The target was a DUF4065 domain-containing protein from Enterobacterales.

Target sequence: MYSSEQLANKFIELGISTGNLITPMQAQKLTYIAHGISLGHSGIKLLDEPVCAWRYGPVIPSLYHALKHHGSEGIHRPVPDSAFFFAPPPELEEYANNVVNLVHKTYARYSGQTLSEFTHRTGTPWQRTYAAGESIIDDQLIKDYYQRLMAKDPACIGL

Starting minibinder sequence: MDKIELIKEKLREADFLSEEEKENALEQIDQYVEYLKKNNEKVPAIDIIDMLDDESEFFSGESQKKLQKFLKELKKIFEELEEEQ

Predicted starting complex, target first:
């Protein structure tokens, strides 16, 4: 399992390397989608943090807090750690890297608003949690949803 | 009235937002403030303004532009208040 910042930094690095910077909202939703696809495809939990059902969709609050100062602008560099020593983040294992690359290839072309719409329409894990008045989205709801999504649209797997 | 309540009151007074847009923005503020309090974080007014700017994409095109302008003006007001201690 990984922190939300470890996963998001890989998306940020891909945005930088492709010349298509991602916004804080994109980083938030791509990280959530990666966690969902991993759960649905392999039953493997990528995030070590809760996903919350906030008004505008699923949110990982620590990541939201870390990225808020960018506003709606593209992110030019990874989230810095507390030390100036730039230790390379612990390498994502090959599986996690493959999931991040797949999600970036499939979903990074969408705006943060569009990604938000994908993740909080009727029938999503967010909508069910939010309608029940609960604050934390159960990983089992996420797993079940992404299993069904991939069964209906194999292209979202990109494998 | 603390700075967070001042931001909320300014949002309630914003004629360019629909009542649904106001209610959604106020709810999101409360969710973020709850997170910060649970984690013993301070709740600076600037952080709320930055949050609303990040969330501006959920607003209709005209409301989005007016909100972004409003947030810039509000940020300047809080910076000026700090200078007039």

All structures and binding outcomes here were computed, and none was measured in an assay.

The binder swap D47N appeared to compromise predicted binding relative to the starting design, which remained the baseline. Asp47, on helix 3, had formed a salt bridge with the target's Lys68. Asparagine has nearly the same shape but no charge, so losing that pairing was a plausible cause. The variant could not be placed reliably on the target, leaving its own contacts unknown.

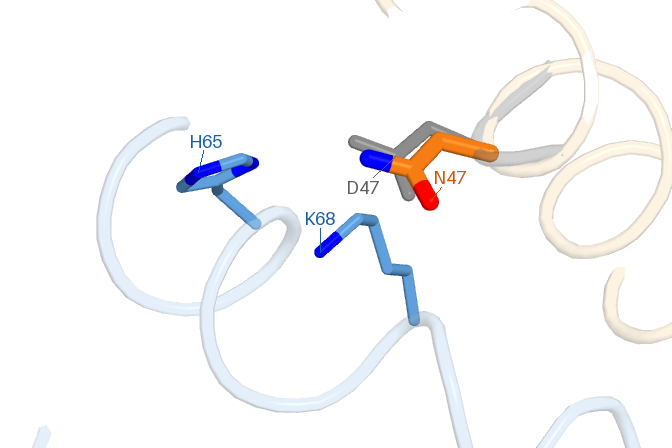
D47N laid onto the baseline pose, with the old side chain in gray, the new one in orange and the target's His65 and Lys68 in blue. Dashes in these pictures mark polar contacts in a single prediction; only those that persist from model to model count as bonds in the text.

The E27K variant, set against the baseline, was predicted to be a weaker binder and was dropped. Glu27, on helix 2, had made a salt bridge with the target's Arg55 and a hydrogen bond with its Tyr130. No dependable pose emerged for the variant, but lysine probably could not replace either interaction, and it would bring a positive charge toward the arginine.

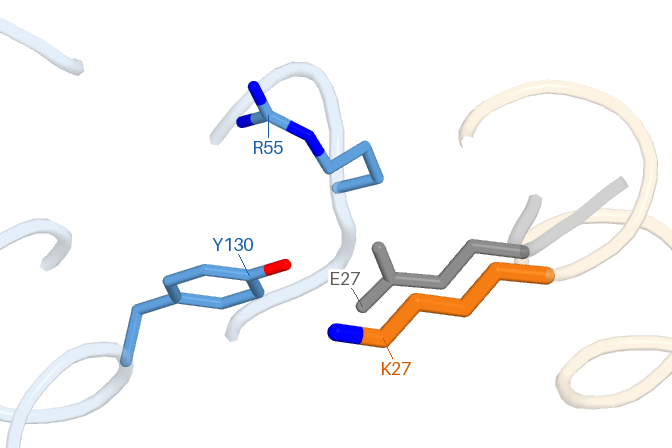
E27K overlaid on the baseline pose beside the target's Arg55 and Tyr130.

The variant carrying Q28W and D53Q lost predicted affinity and was set aside. Gln28, on helix 2, had rested against the target's Trp54 and Tyr56 and hydrogen-bonded to the backbone of Arg55. Asp53, on helix 3, had touched the target's Gly71 and bonded to the backbone of Ser72. Larger side chains may have disturbed these close fits, but with two swaps and an uncertain pose, neither could be singled out.

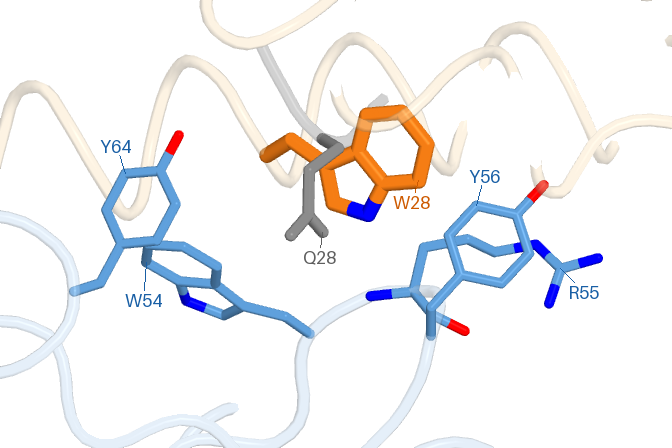
Q28W among the target's Trp54, Arg55, Tyr56 and Tyr64.

Computationally, the binder carrying E21I and F58Y bound less favorably than the baseline, which stood. Glu21, on helix 2, had only grazed the target's Tyr56, whereas Phe58, on helix 3, had lain against its Met25, Tyr56 and Ser116. An added hydroxyl may have been unwelcome on that partly nonpolar surface, though the variant's placement was unresolved and either swap could have been responsible.

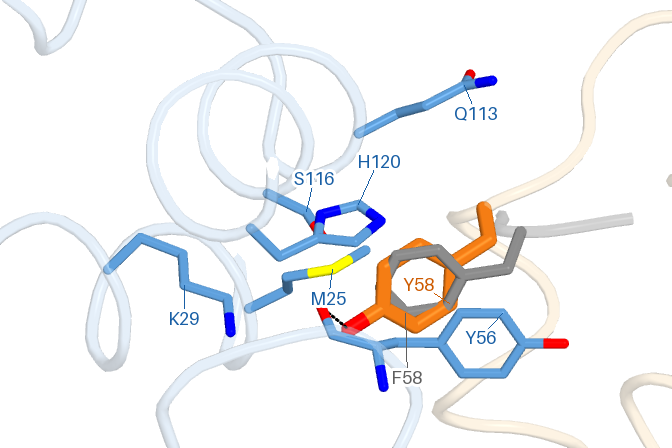
F58Y with nearby target residues, including Met25, Tyr56, Gln113 and Ser116.

The predicted outcome for Y32M, compared with the baseline, was a loss, so tyrosine stayed. On helix 2, Tyr32 had contacted the target's Trp54, Tyr64, His65 and Lys68 and hydrogen-bonded to His65. Methionine offers neither a broad ring nor a hydroxyl, which probably mattered, although there was no trustworthy model of the new complex to check.

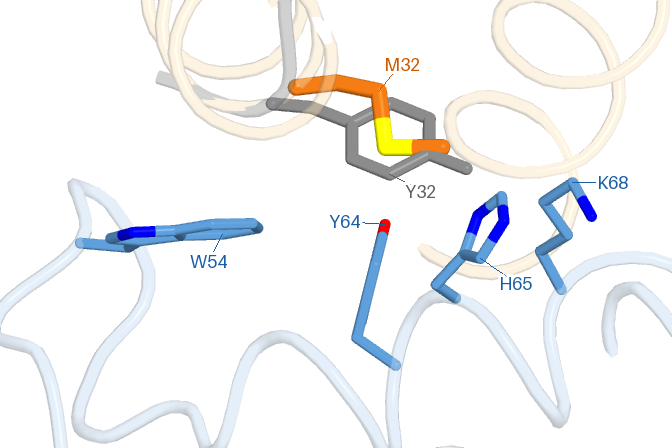
Y32M superimposed on the baseline pose among the target's Trp54, Tyr64, His65 and Lys68.

The E21N variant was judged worse than the baseline in predicted binding and was discarded. It gave no reliable bound arrangement. Because the binder's Glu21 had hardly reached the target's Tyr56, the contacts did not explain the result.

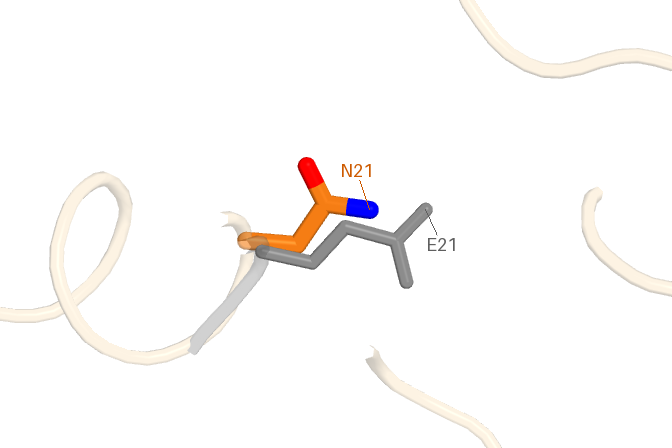
E21N laid onto the baseline pose, with no target residue close enough to be drawn.

Together, N24S and D50N appeared to weaken predicted binding, and neither was kept. Asn24, on helix 2, had touched the target's Tyr56 and hydrogen-bonded to its Arg55, while Asp50, on helix 3, had leaned on the target's His69. Serine may have been too short to reach the arginine, or the charge at position 50 may have mattered. The new pose was too uncertain to distinguish these possibilities.

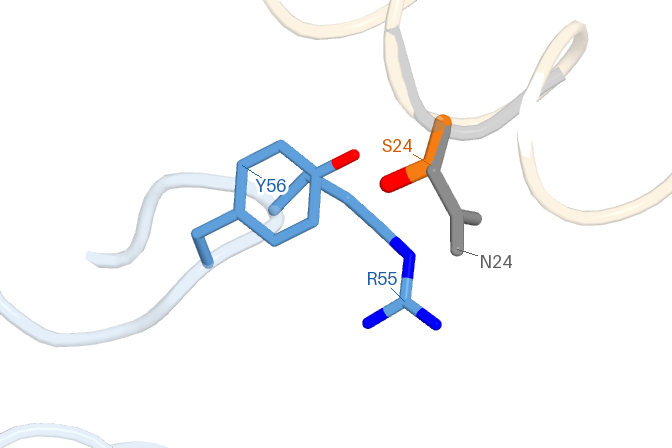
N24S overlaid on the baseline pose next to the target's Arg55 and Tyr56.

Set against the baseline, the F59Y variant was a weaker binder in the prediction and went no further. Phe59 sat in a binder loop and only brushed the target's Tyr56. With so little original contact and no credible placement for the variant, the cost of the hydroxyl went unexplained.

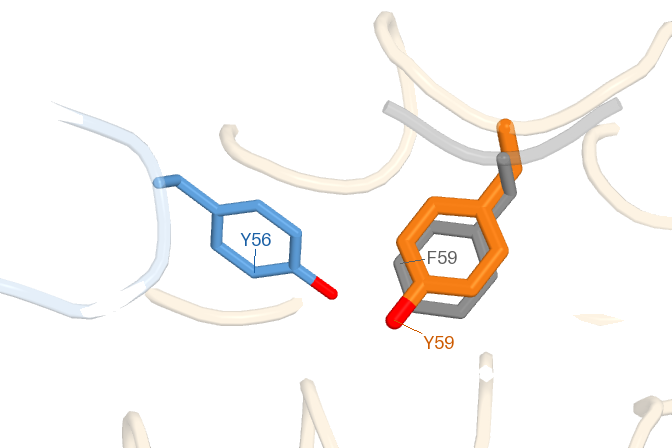
F59Y superimposed on the baseline pose near the target's Tyr56.

The Q31I variant lost computed affinity, leaving the baseline unchanged. Gln31, on helix 2, had lain against the target's Trp54 and hydrogen-bonded to the backbone of Arg55. The new contacts could not be established, but an isoleucine side chain cannot make that bond, which suggested that nonpolar contact alone was not enough here.

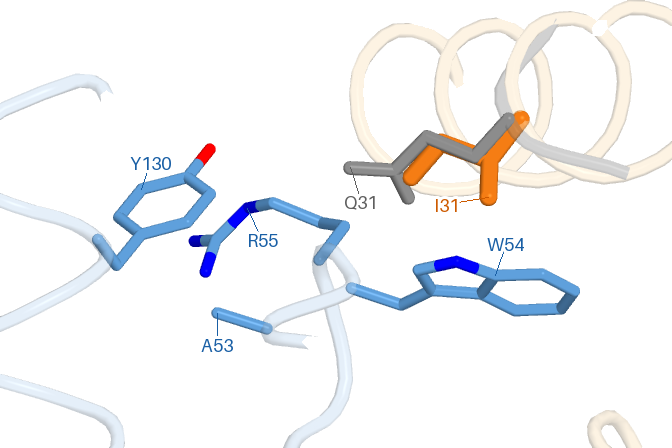
Q31I laid onto the baseline pose beside the target's Ala53, Trp54, Arg55 and Tyr130.

Computationally, the binder carrying E27D and D47E compared unfavorably with the baseline and was not retained. Both swaps preserved charge, shortening the partner of the target's Arg55 and Tyr130 and lengthening the partner of its Lys68. Reach may therefore have mattered at one or both positions, though no firm pose was available to show it.

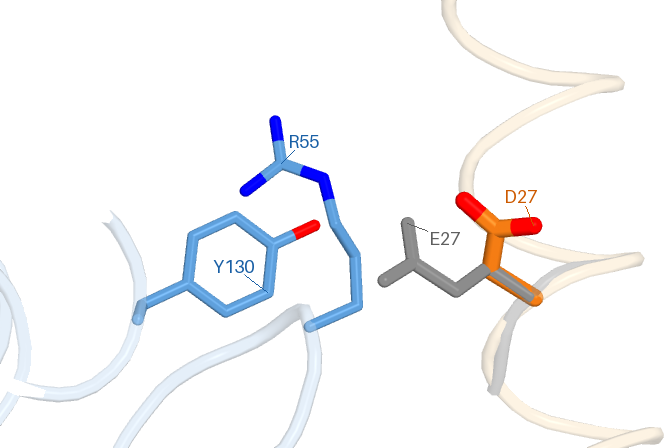
E27D overlaid on the baseline pose with the target's Arg55 and Tyr130.

The predicted outcome for N24D with D54Q was a gain, and this variant became the baseline. Asp24 stayed against the target's Arg55 and Tyr56, with a salt bridge to the arginine where asparagine had made a hydrogen bond. On helix 3, Asp54 had touched only the target's Gly71, while the longer Gln54 also reached Pro24 and Tyr64 and bonded to the Tyr64 backbone. Either the charge pairing or the added reach could have helped. Elsewhere, the binder's Glu57 met the target's Thr23, and Asp50 met its Lys68, although Asp47 lost the salt bridge to that lysine.

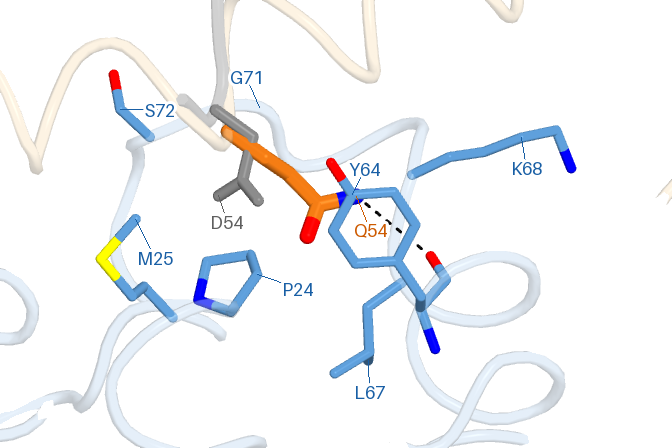
D54Q with surrounding target residues, including Pro24, Tyr64, Lys68 and Gly71.

The Q54M variant was judged far better than the baseline in predicted binding and replaced it. Met54 gave up the backbone hydrogen bond but kept contact with the target's Pro24, Tyr64 and Gly71 and added Met25 and Lys68. This single swap suggested that the patch suited a flexible, nonpolar side chain much better than an amide. The binder's Asp47 also recovered its salt bridge with the target's Lys68, while Glu27 lost its bridge to the target's Arg55.

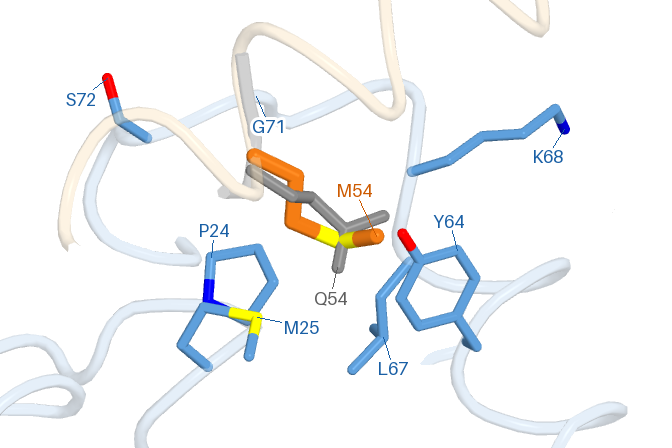
Q54M amid target residues including Pro24, Met25, Tyr64, Lys68 and Gly71.

E27A appeared to compromise predicted binding and was rejected. Even without its salt bridge, Glu27 had touched the target's Arg55 and hydrogen-bonded to its Tyr130, whereas alanine made no lasting contact. Along the same binder helix, Gln28 and Tyr32 lost contact with the target's Trp54, and Gln31 lost its bond to the target backbone. Glu27 thus seemed to help seat helix 2, consistent with the earlier lysine and aspartate variants.

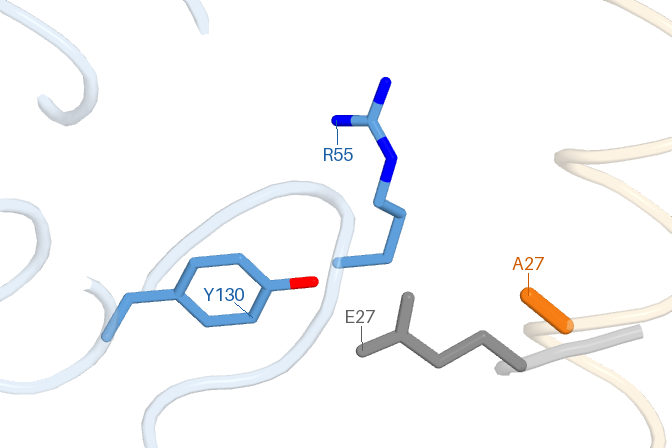
E27A beside the target's Arg55 and Tyr130.

The variant with E55S and E57D was predicted to be a weaker binder than the baseline, which was kept. Both shortened helix 3 residues retained their hydrogen bonds, Ser55 to the target's Tyr64 and Asp57 to its Thr23. However, position 55 no longer packed against Tyr64, and the binder's Tyr32 and Asp50 lost contact with the target's Lys68 and His69, respectively. Looser packing may have been the cost, but it could not be assigned to one swap.

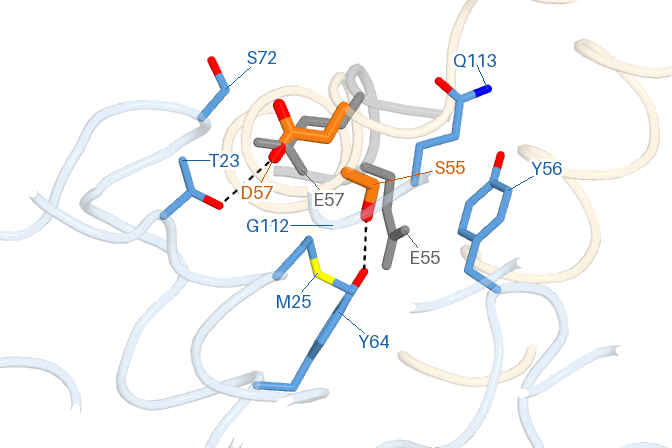
E55S and E57D with target residues including Thr23, Tyr56, Tyr64 and Gly112.

For Y35W, the computed outcome against the baseline was a gain, and the swap was carried forward. Tyr35, on helix 2, had covered the target's Trp54, Pro61 and His65. Tryptophan kept these neighbors and extended to Ser62, so its larger ring system probably covered this surface more fully. The binder's Phe58 meanwhile lost a contact with the target's Gln113.

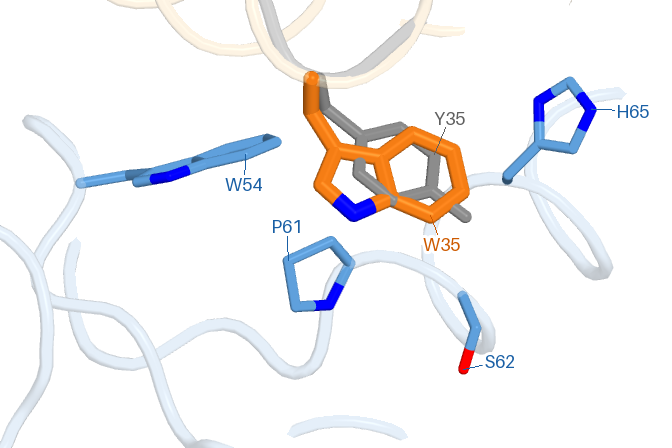
Y35W against the target's Trp54, Pro61, Ser62 and His65.

The variant combining Q31W and D47W was judged far worse than the baseline in predicted binding and was abandoned. Trp31 touched the target's Trp54, Pro61 and Tyr64 but lacked glutamine's bond to the Arg55 backbone. Trp47 lay against the target's His65 and Lys68 without the salt bridge. The binder's Ala25 also lost a backbone hydrogen bond to the target's Tyr56, and Glu27 lost packing against the target's Arg55 and Tyr130 despite regaining its salt bridge. The added bulk may have shifted helix 2, though the two swaps' shares were unknown.

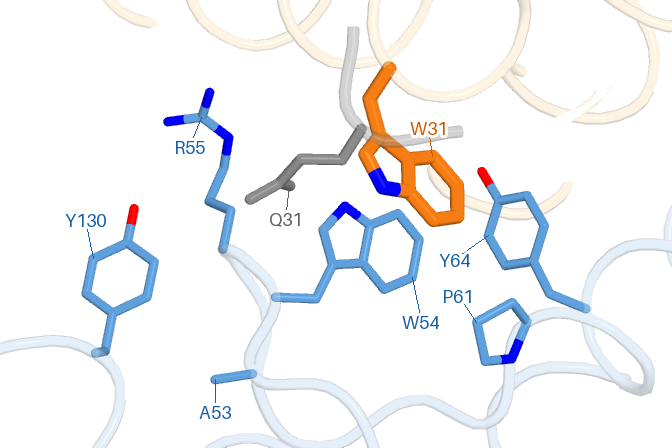
Q31W among target residues including Trp54, Arg55, Pro61 and Tyr64.

The variant with A14V and F58L gained predicted affinity and became the baseline. Position 14, in a binder loop, had no persistent target contact before or after. In the preceding baseline, Phe58 had touched the target's Tyr56 and Ser116. Leu58 instead touched Met25 and Tyr56 and hydrogen-bonded through its own backbone to the target's Gln113, while neighboring Glu57 reached the target's Gly112. The smaller leucine may have let helix 3 settle closer, but an indirect contribution from Val14 could not be excluded.

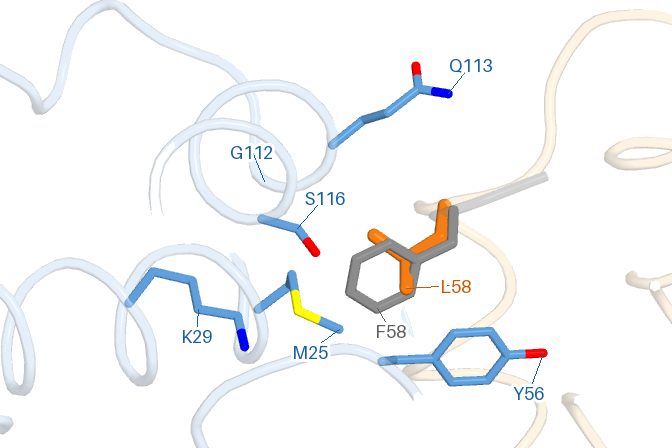
F58L with target residues including Met25, Tyr56, Gly112, Gln113 and Ser116.

Computationally, the binder carrying E41I and E55N bound comparably to the baseline, so neither swap was adopted. Loop position 41 only skimmed the target's His65 with either side chain. Asn55 kept the contact with the target's Tyr56 and the hydrogen bond to its Tyr64, but no longer packed against Tyr64. Serine had shown the same pattern, so that lost packing alone seemed unlikely to explain the earlier result for E55S with E57D.

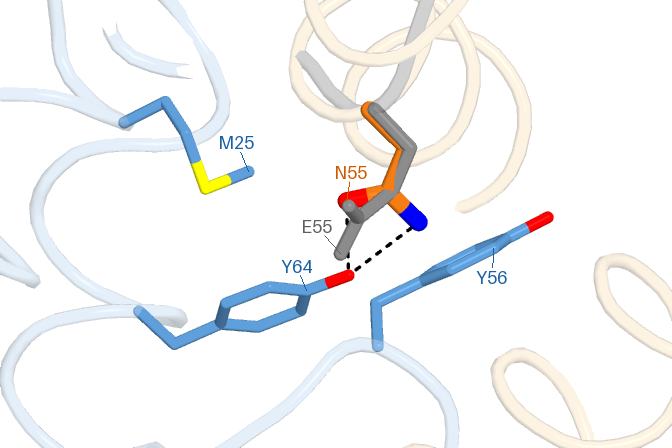
E55N near the target's Met25, Tyr56 and Tyr64.

The best design overall carried A14V, N24D, Y35W, D54M (reached by way of glutamine) and F58L. It was predicted to bind far better than the starting design, and its interface was modelled with confidence.

Final sequence: MDKIELIKEKLREVDFLSEEEKEDALEQIDQYVEWLKKNNEKVPAIDIIDMLDMESELFSGESQKKLQKFLKELKKIFEELEEEQ

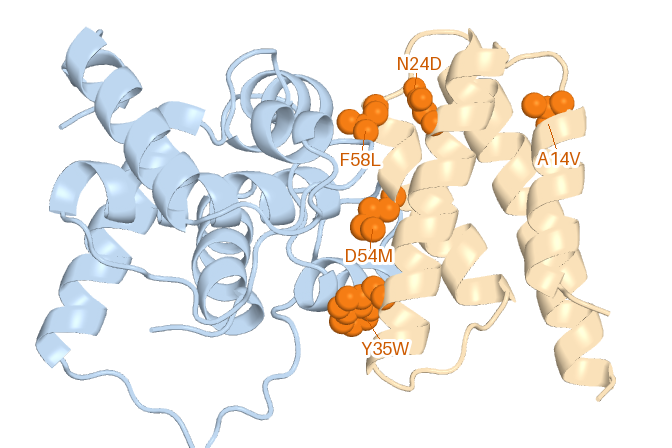
The whole final complex, with the target in pale blue, the binder in pale orange and side chains that differ from the start as orange spheres.

The predictions favored a binder that met this target mainly through helices 2 and 3, combining nonpolar packing with well-placed polar groups. The clearest preferences came from single swaps: methionine at binder position 54, against the target's Pro24, Tyr64, Lys68 and Gly71, and tryptophan at 35, across its Trp54, Pro61, Ser62 and His65. Tyrosine was preferred to methionine at 32, where it offered both a ring and a hydrogen bond to the target's His65. Leucine at 58, beside the target's Met25 and Tyr56, was favored only as part of a pair.

Among the polar positions, the predictions favored glutamate at 27 to reach the target's Arg55 and Tyr130, glutamine at 31 to bond to the Arg55 backbone, and aspartate at 47 to pair with its Lys68. Paired swaps gave more tentative support to aspartate at 24 facing Arg55 and glutamine at 28 against the nearby target backbone. They argued against shortening 55 and 57 together and, strongly, against placing tryptophans at both 31 and 47. Even the peripheral swaps E21N and F59Y were disfavored. In general, predicted binding benefited from added nonpolar surface at 35 and 54, and suffered when the polar anchors at 27, 31 and 47 were replaced.